# Substitutions in a nanobody against a DUF4258 protein

The target, a bacterial DUF4258 domain-containing protein: MPHFDFIWTPENIAHILEHGVSLEEAEDVVCFPDFTSTNSRNGRKLAYGEAATGKYLKVVYEFVDEITIYVVTAFEPEPEF

The starting nanobody: QVQLVESGGGLVQPGGSLRLSCAASGFDSSFFSSLIIGWFRQAPGQGLEAVAAIMPQEDYPYYADSVKGRFTISRDNSKNTLYLQMNSLRAEDTAVYYCAAFGTSRRRSKNRQDYWGQGTLVTVSS

Predicted complex (target, then binder):
Amino acid sequence: MPHFDFIWTPENIAHILEHGVSLEEAEDVVCFPDFTSTNSRNGRKLAYGEAATGKYLKVVYEFVDEITIYVVTAFEPEPEF
Amino acid sequence: QVQLVESGGGLVQPGGSLRLSCAASGFDSSFFSSLIIGWFRQAPGQGLEAVAAIMPQEDYPYYADSVKGRFTISRDNSKNTLYLQMNSLRAEDTAVYYCAAFGTSRRRSKNRQDYWGQGTLVTVSS
């Protein structure tokens, strides 16, 4: 597994905390996703997976360079039928 | 055994000042200096807002646009204490203010923990 560097700032910390997601949970999912995709409209990356705490998350992130990640937001997605 | 304890909150009139303190205990000083540490606030019915923070190995603090020029964050690493000087207070600064610290580990680690104080209420009202 590649090692990622995470950039945490007060802004993105506050964003994910507002959704009830910890920094560790977001990092878990980016590092060990069930699957990933790319938003075709803005090029941002998406990771979906279960954090070690058992939460199932959607994490929106960007690569700053080949190994450096900026987490834009993270939340528990709404269930869909 | 790790604790962050805020103090200095209270009732103040618009235009007034308050100084918040956050005493960190149970940290050694090298671990304390490796954390993102700062002040976050939450007004009733609102989401959490980052107010000011100090990044590891960076001396230039972060400030929210809403507080620039009015608030000053500082840290005394010898006392493991974080301060927030709040000047020219406005009604919209009314909130519970939390001291918080976050690890910046790049890998999964059993020692990566977030630390929060219990909060101190600041009320700005006539």
């Amino acid at each position: 597994m590649p090692h990622f560097d995470f950039i945490w700032t007060p802004e993105n910390i506050a964003h994910i905390l507002e959704h009830g997601v910890s920094l560790e949970e977001a990092e878990d999912v980016v590092c060990f996703p069930d699957f990933t995709s790319t938003n075709s409209r803005n090029g941002r990356k998406l990771a979906y997976g279960e954090a070690a705490t058992g939460k199932y998350l959607k994490v929106v992130y960007e690569f700053v360079d080949e190994i450096t990640i900026y987490v834009v937001t993270a939340f528990e997605p709404e269930p869909e039928f | 055994q790790v604790q962050l304890v805020e103090s200095g909150g209270g009732l103040v009139q618009p235009g007034g000042s308050l100084r918040l303190s956050c005493a960190a205990s149970g940290f050694d000083s090298s671990f304390f200096s490796s954390l993102i540490i700062g002040w976050f606030r939450q007004a009733p019915g609102q989401g959490l807002e980052a107010v000011a923070a100090i990044m590891p190995q960076e001396d230039y603090p972060y400030y929210a646009d809403s507080v620039k020029g009015r608030f000053t964050i500082s840290r005394d690493n010898s006392k493991n204490t974080l301060y927030l000087q709040m000047n020219s207070l406005r009604a919209e600064d009314t909130a519970v203010y939390y001291c918080a610290a976050f690890g910046t580990s790049r890998r999964r680690s059993k020692n990566r923990q977030d630390y929060w104080g219990q909060g101190t209420l600041v009320t700005v009202s006539s």

The site comprised two helical stretches of the target, around P10–E18 and L23–E27, plus the strand at D5–F6 and nearby loops. Numbering is sequential along each chain, not an antibody scheme.

All structures and binding changes here were computed, not measured. Each mutant was built on, and compared with, the best sequence so far, called the working design.

## CDR2, CDR3 and the target helices

The first mutant was M55N+R106K, in CDR2 and CDR3 respectively. The starting nanobody could not be placed reliably, so the old contacts were unknown. The modelled interface improved, and both substitutions were kept. N55 rested against target P10, while K106 grazed F4, D5 and F6. The shorter asparagine may have fitted better beside the proline, but neither change was tested alone.

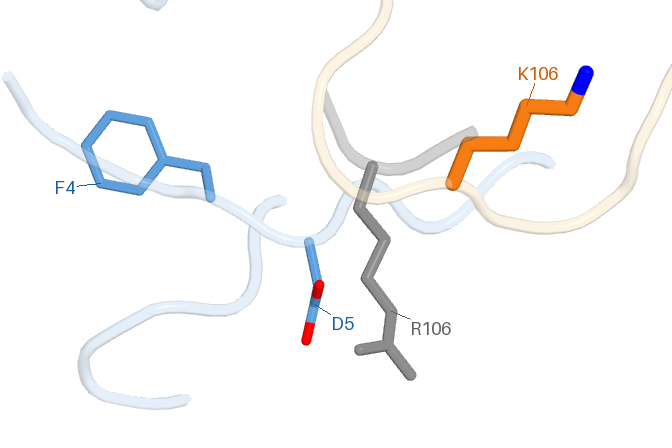
R106K near target F4 and D5, with the old side chain gray, the new one orange and target residues blue. Throughout, dashed lines are the polar contacts of just the one model drawn; the discussion ignores those that don't recur across predictions.

T104L+S109A removed two CDR3 hydroxyls, from residues that brushed target W8 and E27, respectively. Predicted affinity was essentially unchanged, so the working design stayed. Neither replacement held a contact, suggesting that those light touches mattered little.

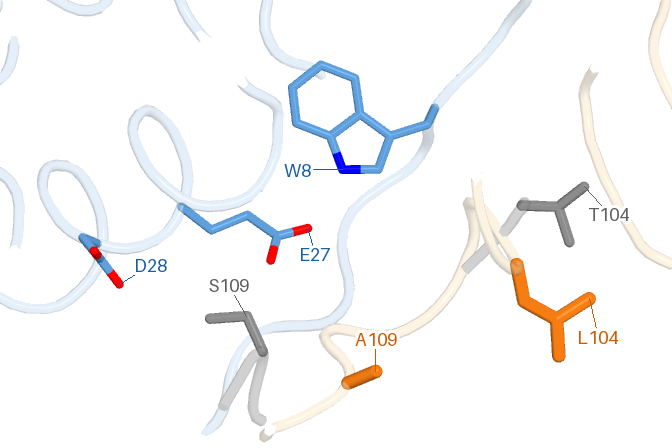
T104L+S109A with target W8, E27 and D28.

S109P+K110G+N111S+D114E also altered CDR3. S109, K110 and D114 had skimmed target E27, E24 and L23, respectively, while N111 had no lasting partner. Predicted binding was stronger, and all four were carried forward. The pose shifted, and E114 lay against target S22 and L23, hydrogen-bonding to the L23 backbone. Binder Q113 took over from R112 in contacting L23, E24 and E27. Glutamate's extra reach may have helped, as may loop reshaping by the other three, which made no steady contacts.

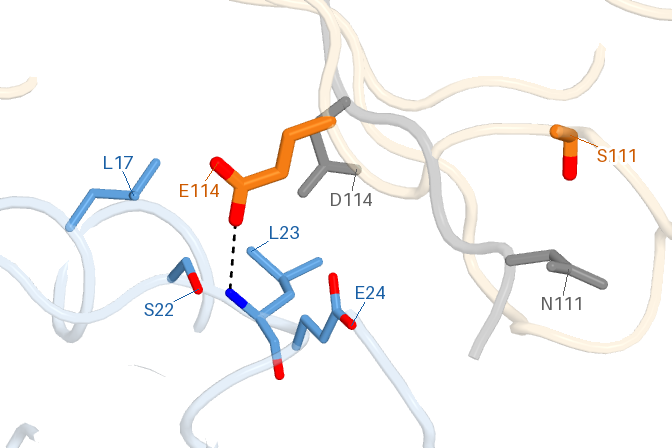
N111S and D114E with target L17, S22, L23 and E24.

In Y62H+G103I+R107S, the CDR2 tyrosine had covered target P10, E11 and A14. In CDR3, G103 had grazed W8 and L23, and R107 was unengaged. This mutant badly underperformed in silico and had no reliable pose. Histidine may have covered the helix poorly, or isoleucine may have crowded the glycine's space.

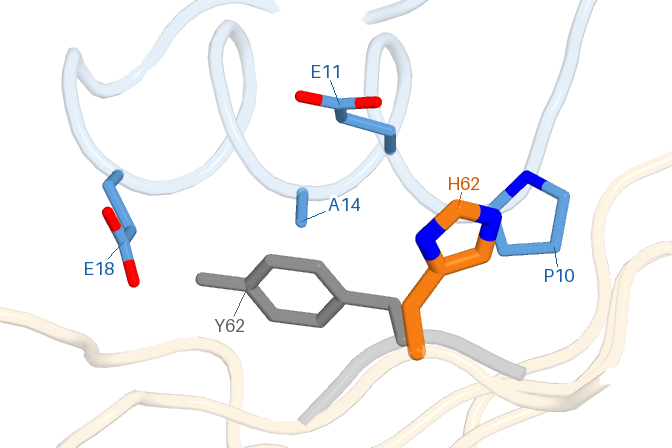
Y62H overlaid on the working design's pose, with target P10, E11, A14 and E18.

N55P+Y60D+Y62R changed three CDR2 residues around target P10, which N55 and Y62 pressed against and Y60 only brushed. Predicted affinity was far lower, and no dependable complex emerged. Proline could have distorted the loop, and arginine is a flexible, charged substitute for an aromatic ring.

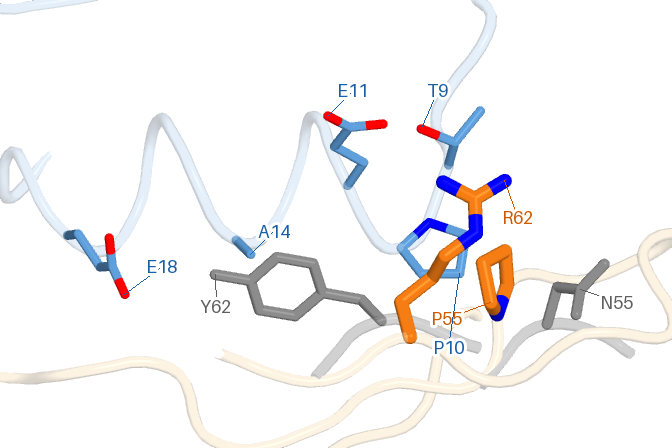
N55P and Y62R overlaid on the working design's pose, with target T9, P10, E11, A14 and E18.

Y60M+E114L replaced the tyrosine skimming target P10 and the glutamate bound at S22 and L23. The modelled interface deteriorated. M60 kept the light touch, but L114 moved to target L17, and binder Q113 lost its contacts. A leucine side chain cannot hydrogen-bond, so losing the bond to L23 was a plausible cost, apparently not repaid by new contacts elsewhere.

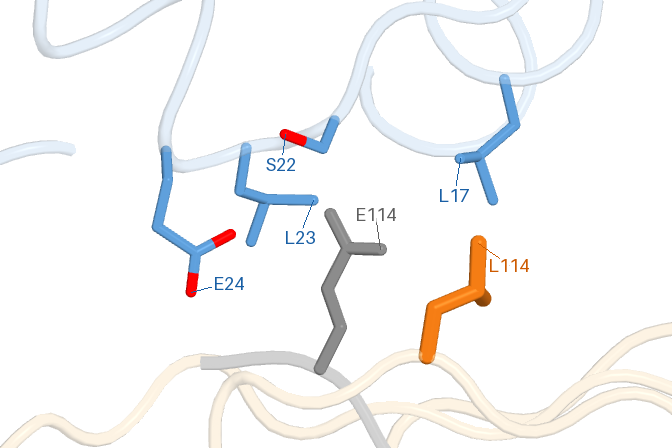
E114L with target L17, S22, L23 and E24.

## Around target F6, W8 and E27

Y60P+T104I changed two peripheral residues, Y60 beside target P10 and T104 beside F6 and W8. Predicted binding was weaker. P60 held no contact, and I104 only grazed W8. The pose shifted, exchanging binder Q113's packing and hydrogen bonds for a salt bridge from R112 to target E27, perhaps a poor trade.

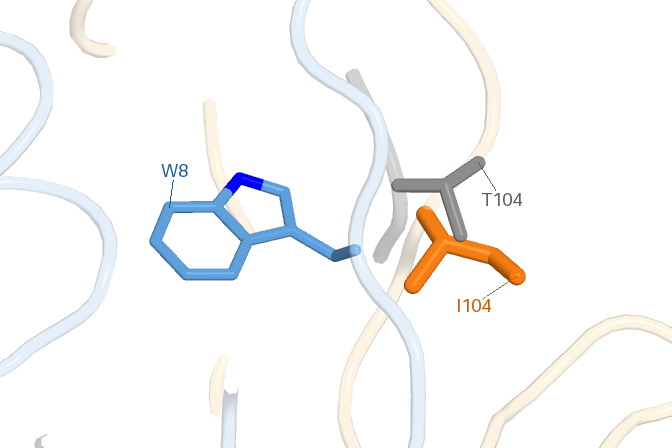
T104I beside target W8.

In D59S+T104P+R112W, only T104 had been touching the target, lightly, at F6 and W8. The mutant outperformed in silico and became the working design. W112 packed against target W8 and L23, hydrogen-bonded to the F6 backbone, and bonded to E27 through its own backbone. Binder G110 gained a backbone-to-backbone hydrogen bond with F6, and R108 a salt bridge to target D28, while Q113 disengaged. Tryptophan's broad ring and NH donor probably suited this patch, though S59 and P104, both without steady contacts, may have helped indirectly.

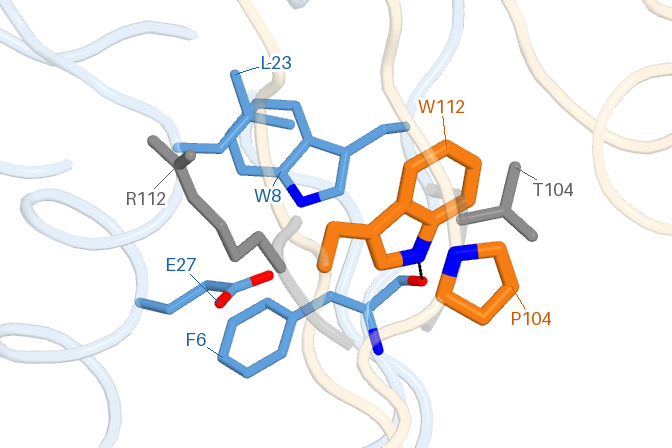
T104P and R112W with target F6, W8, L23 and E27, the old binder overlaid on the new pose.

R108N+G110E+S111N+W112V replaced those three bonded CDR3 residues along with S111, which skimmed target F6 and E27. The modelled interface deteriorated sharply. None of the new residues held a contact. Valine probably could not fill the tryptophan's space, and glutamate may have disfavored the backbone shape that glycine allowed.

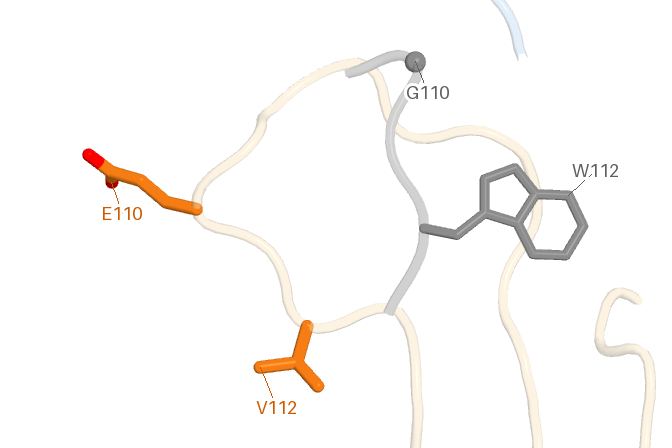
G110E and W112V, the old binder overlaid on the new pose, with no target residue near enough to draw.

## CDR1, CDR2 and the surface around target P10

L35A+Q113D changed a CDR1 and a CDR3 residue, neither in steady contact with the target. The pair was predicted to be helpful and was kept. The new residues were also unengaged. Binder R108 switched its salt bridge from target D28 to E27, and E114 lost its packing against L23. These contacts did not explain the gain.

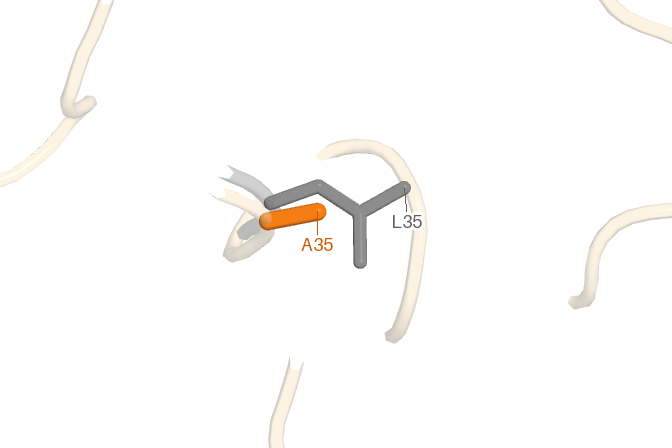
L35A, with no target residue near enough to draw.

I36M+P109E+W112L+E114Y involved both sides of the site. I36 in CDR1 had sat against target T9, P10 and I13, and P109 had grazed H3 and F4. W112 had engaged F6, W8 and E27, and E114 the L23 backbone. Predicted affinity was much lower. M36 retained only P10, while L112 packed against W8 and L23, and Y114 against L17 and L23. Framework contacts also rearranged. Positions 112 and 114 lost their hydrogen bonds, suggesting that packing alone was insufficient.

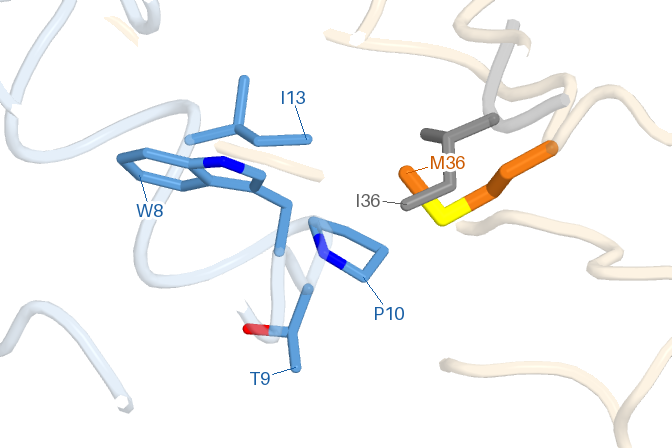
I36M with target W8, T9, P10 and I13.

I37L+Y60D+P61T replaced one CDR1 and two CDR2 residues that, by then, had no lasting target contacts. Predicted binding was stronger, and all three were retained. D60 settled against target P10, T61 brushed it, and L37 stayed clear. Framework A50 added packing against target E18. Removing the proline may have let CDR2 fit more closely. Y60D's presence here also suggested that the other substitutions had driven the loss in N55P+Y60D+Y62R.

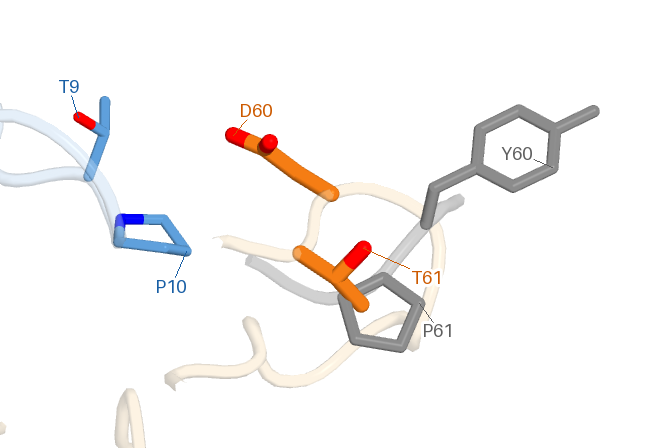
Y60D and P61T with target T9 and P10, the old binder overlaid on the new pose.

Next came Y62L+F102L+E114K. Y62 had covered target P10, E11 and A14, F102 in CDR3 had spanned I13, L17 and L23, and E114 had engaged S22 and L23. The combination was predicted to be very harmful, leaving no trustworthy pose. Leucines may have been too small to replace the rings, and lysine cannot accept a hydrogen bond as glutamate does.

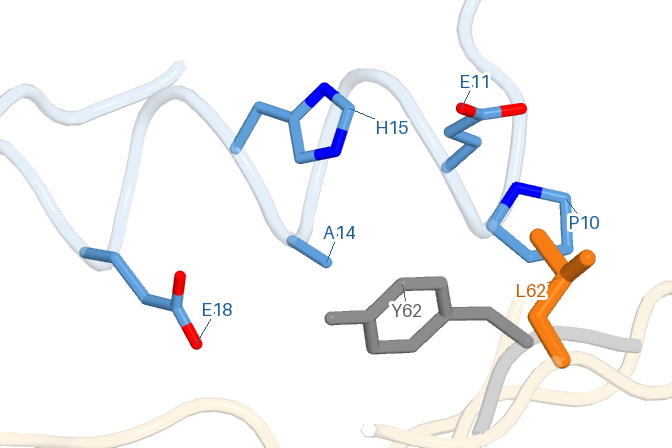
Y62L overlaid on the working design's pose, with target P10, E11, A14, H15 and E18.

I54V+D60I+Y62L+F102Q changed the same aromatics and two CDR2 neighbors of target P10, of which I54 had made only slight contact. It greatly underperformed in silico and could not be placed reliably. Binder E114 was intact this time, which strengthened the suspicion that one or both rings mattered.

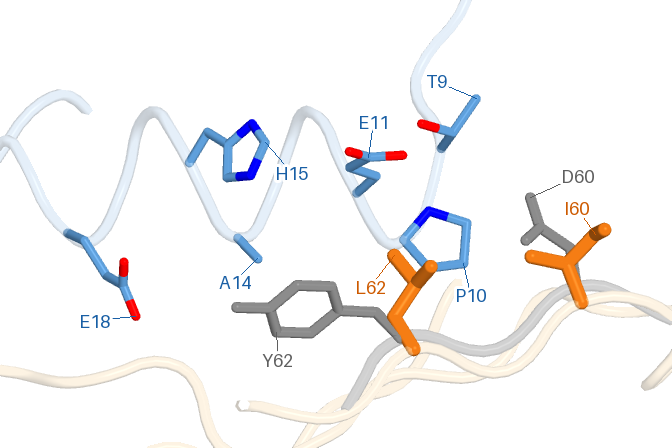
D60I and Y62L overlaid on the working design's pose, with target T9, P10, E11, A14, H15 and E18.

## CDR3 along the target strand

In L37M+P56G+S111G, only S111 had reached the target, skimming F6 and E27. The set was predicted to be harmless but offered no clear gain and was not kept. G111 made the same light contacts, and M37 and G56 held none. Binder R107 and R108 gained salt bridges to target E24, possibly offset by the like charge of binder D113 nearby.

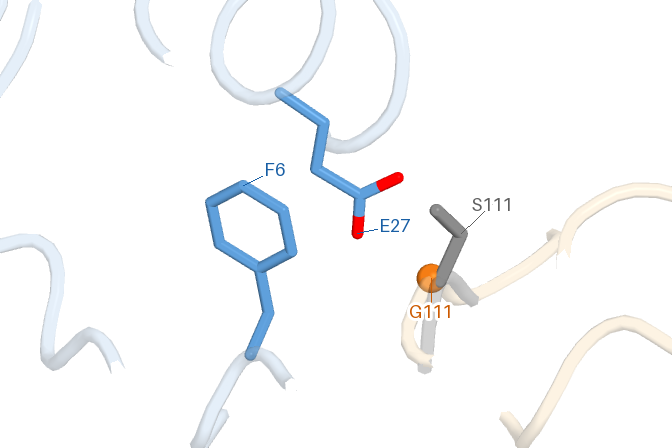
S111G with target F6 and E27.

S30E+D60N+P109L+G110R replaced an unengaged CDR1 serine, D60 on target P10, P109 near H3 and F4, and the glycine bonded to F6. Predicted binding was far weaker. E30 stayed clear, N60 kept P10, and L109 grazed H3. R110 packed along target H3–D5 and formed a salt bridge to D5, but both it and binder W112 lacked the bonds to F6. The added contacts apparently could not replace close backbone pairing.

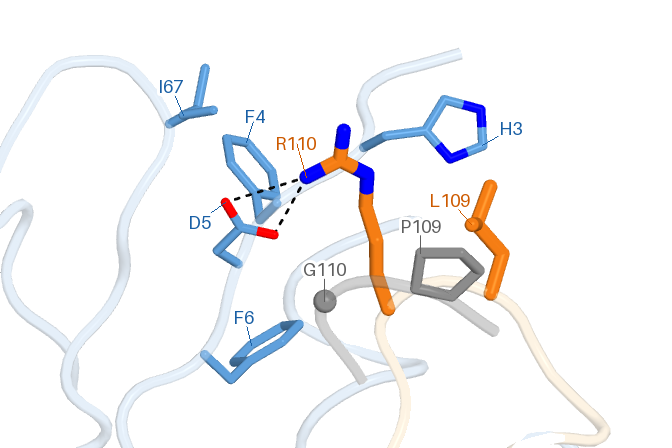
P109L and G110R with target H3, F4, D5, F6 and I67.

I36L+G110A changed the isoleucine against target T9, P10 and I13, and the glycine paired with F6. The modelled interface deteriorated greatly. L36 kept those partners and added W8, whereas A110 lost the F6 bond and merely brushed H3, F4 and E27. Even a methyl group may have been too much at 110, although I36L could have contributed.

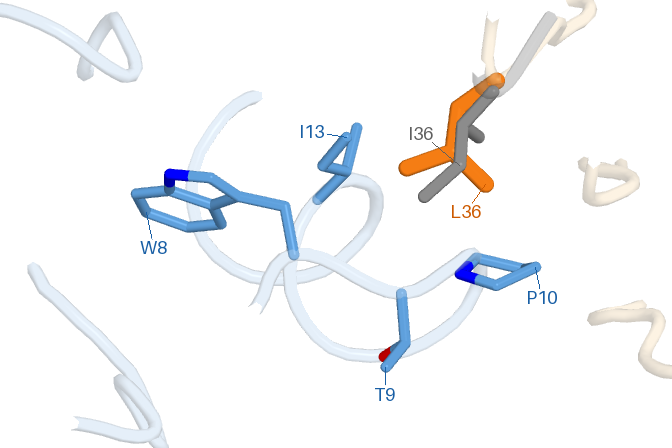
I36L with target W8, T9, P10 and I13.

## The whole interface

The best design came from the I37L+Y60D+P61T mutant. It had a confidently modelled interface and far outperformed the start in silico, carrying L35A+I37L+M55N+D59S+Y60D+P61T+T104P+R106K+S109P+K110G+N111S+R112W+Q113D+D114E.

Its sequence: QVQLVESGGGLVQPGGSLRLSCAASGFDSSFFSSAILGWFRQAPGQGLEAVAAINPQESDTYYADSVKGRFTISRDNSKNTLYLQMNSLRAEDTAVYYCAAFGPSKRRPGSWDEYWGQGTLVTVSS

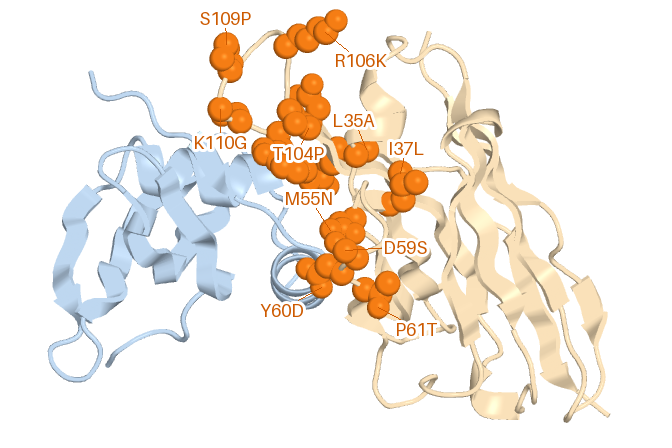
The final complex, with the target pale blue, the binder pale orange and side chains differing from the start as orange spheres.

Because substitutions came in groups, preferences at single positions remain inferences. On the target helices, the predictions favored hydrophobic coverage by I36 and the aromatic Y62 and F102, with compact A53, N55 and D60 around target P10. The framework took part too, with F40 and W116 on target L17 and A50 against A14 and E18.

In CDR3, they favored hydrogen bonds to the target backbone: glycine at 110 and tryptophan at 112 for F6, and glutamate at 114 for L23. R108 added a salt bridge to target E27. The predictions disfavored combinations that replaced the aromatics at 62, 102 or 112, put a side chain at 110, or traded those backbone bonds for extra packing or charge pairs.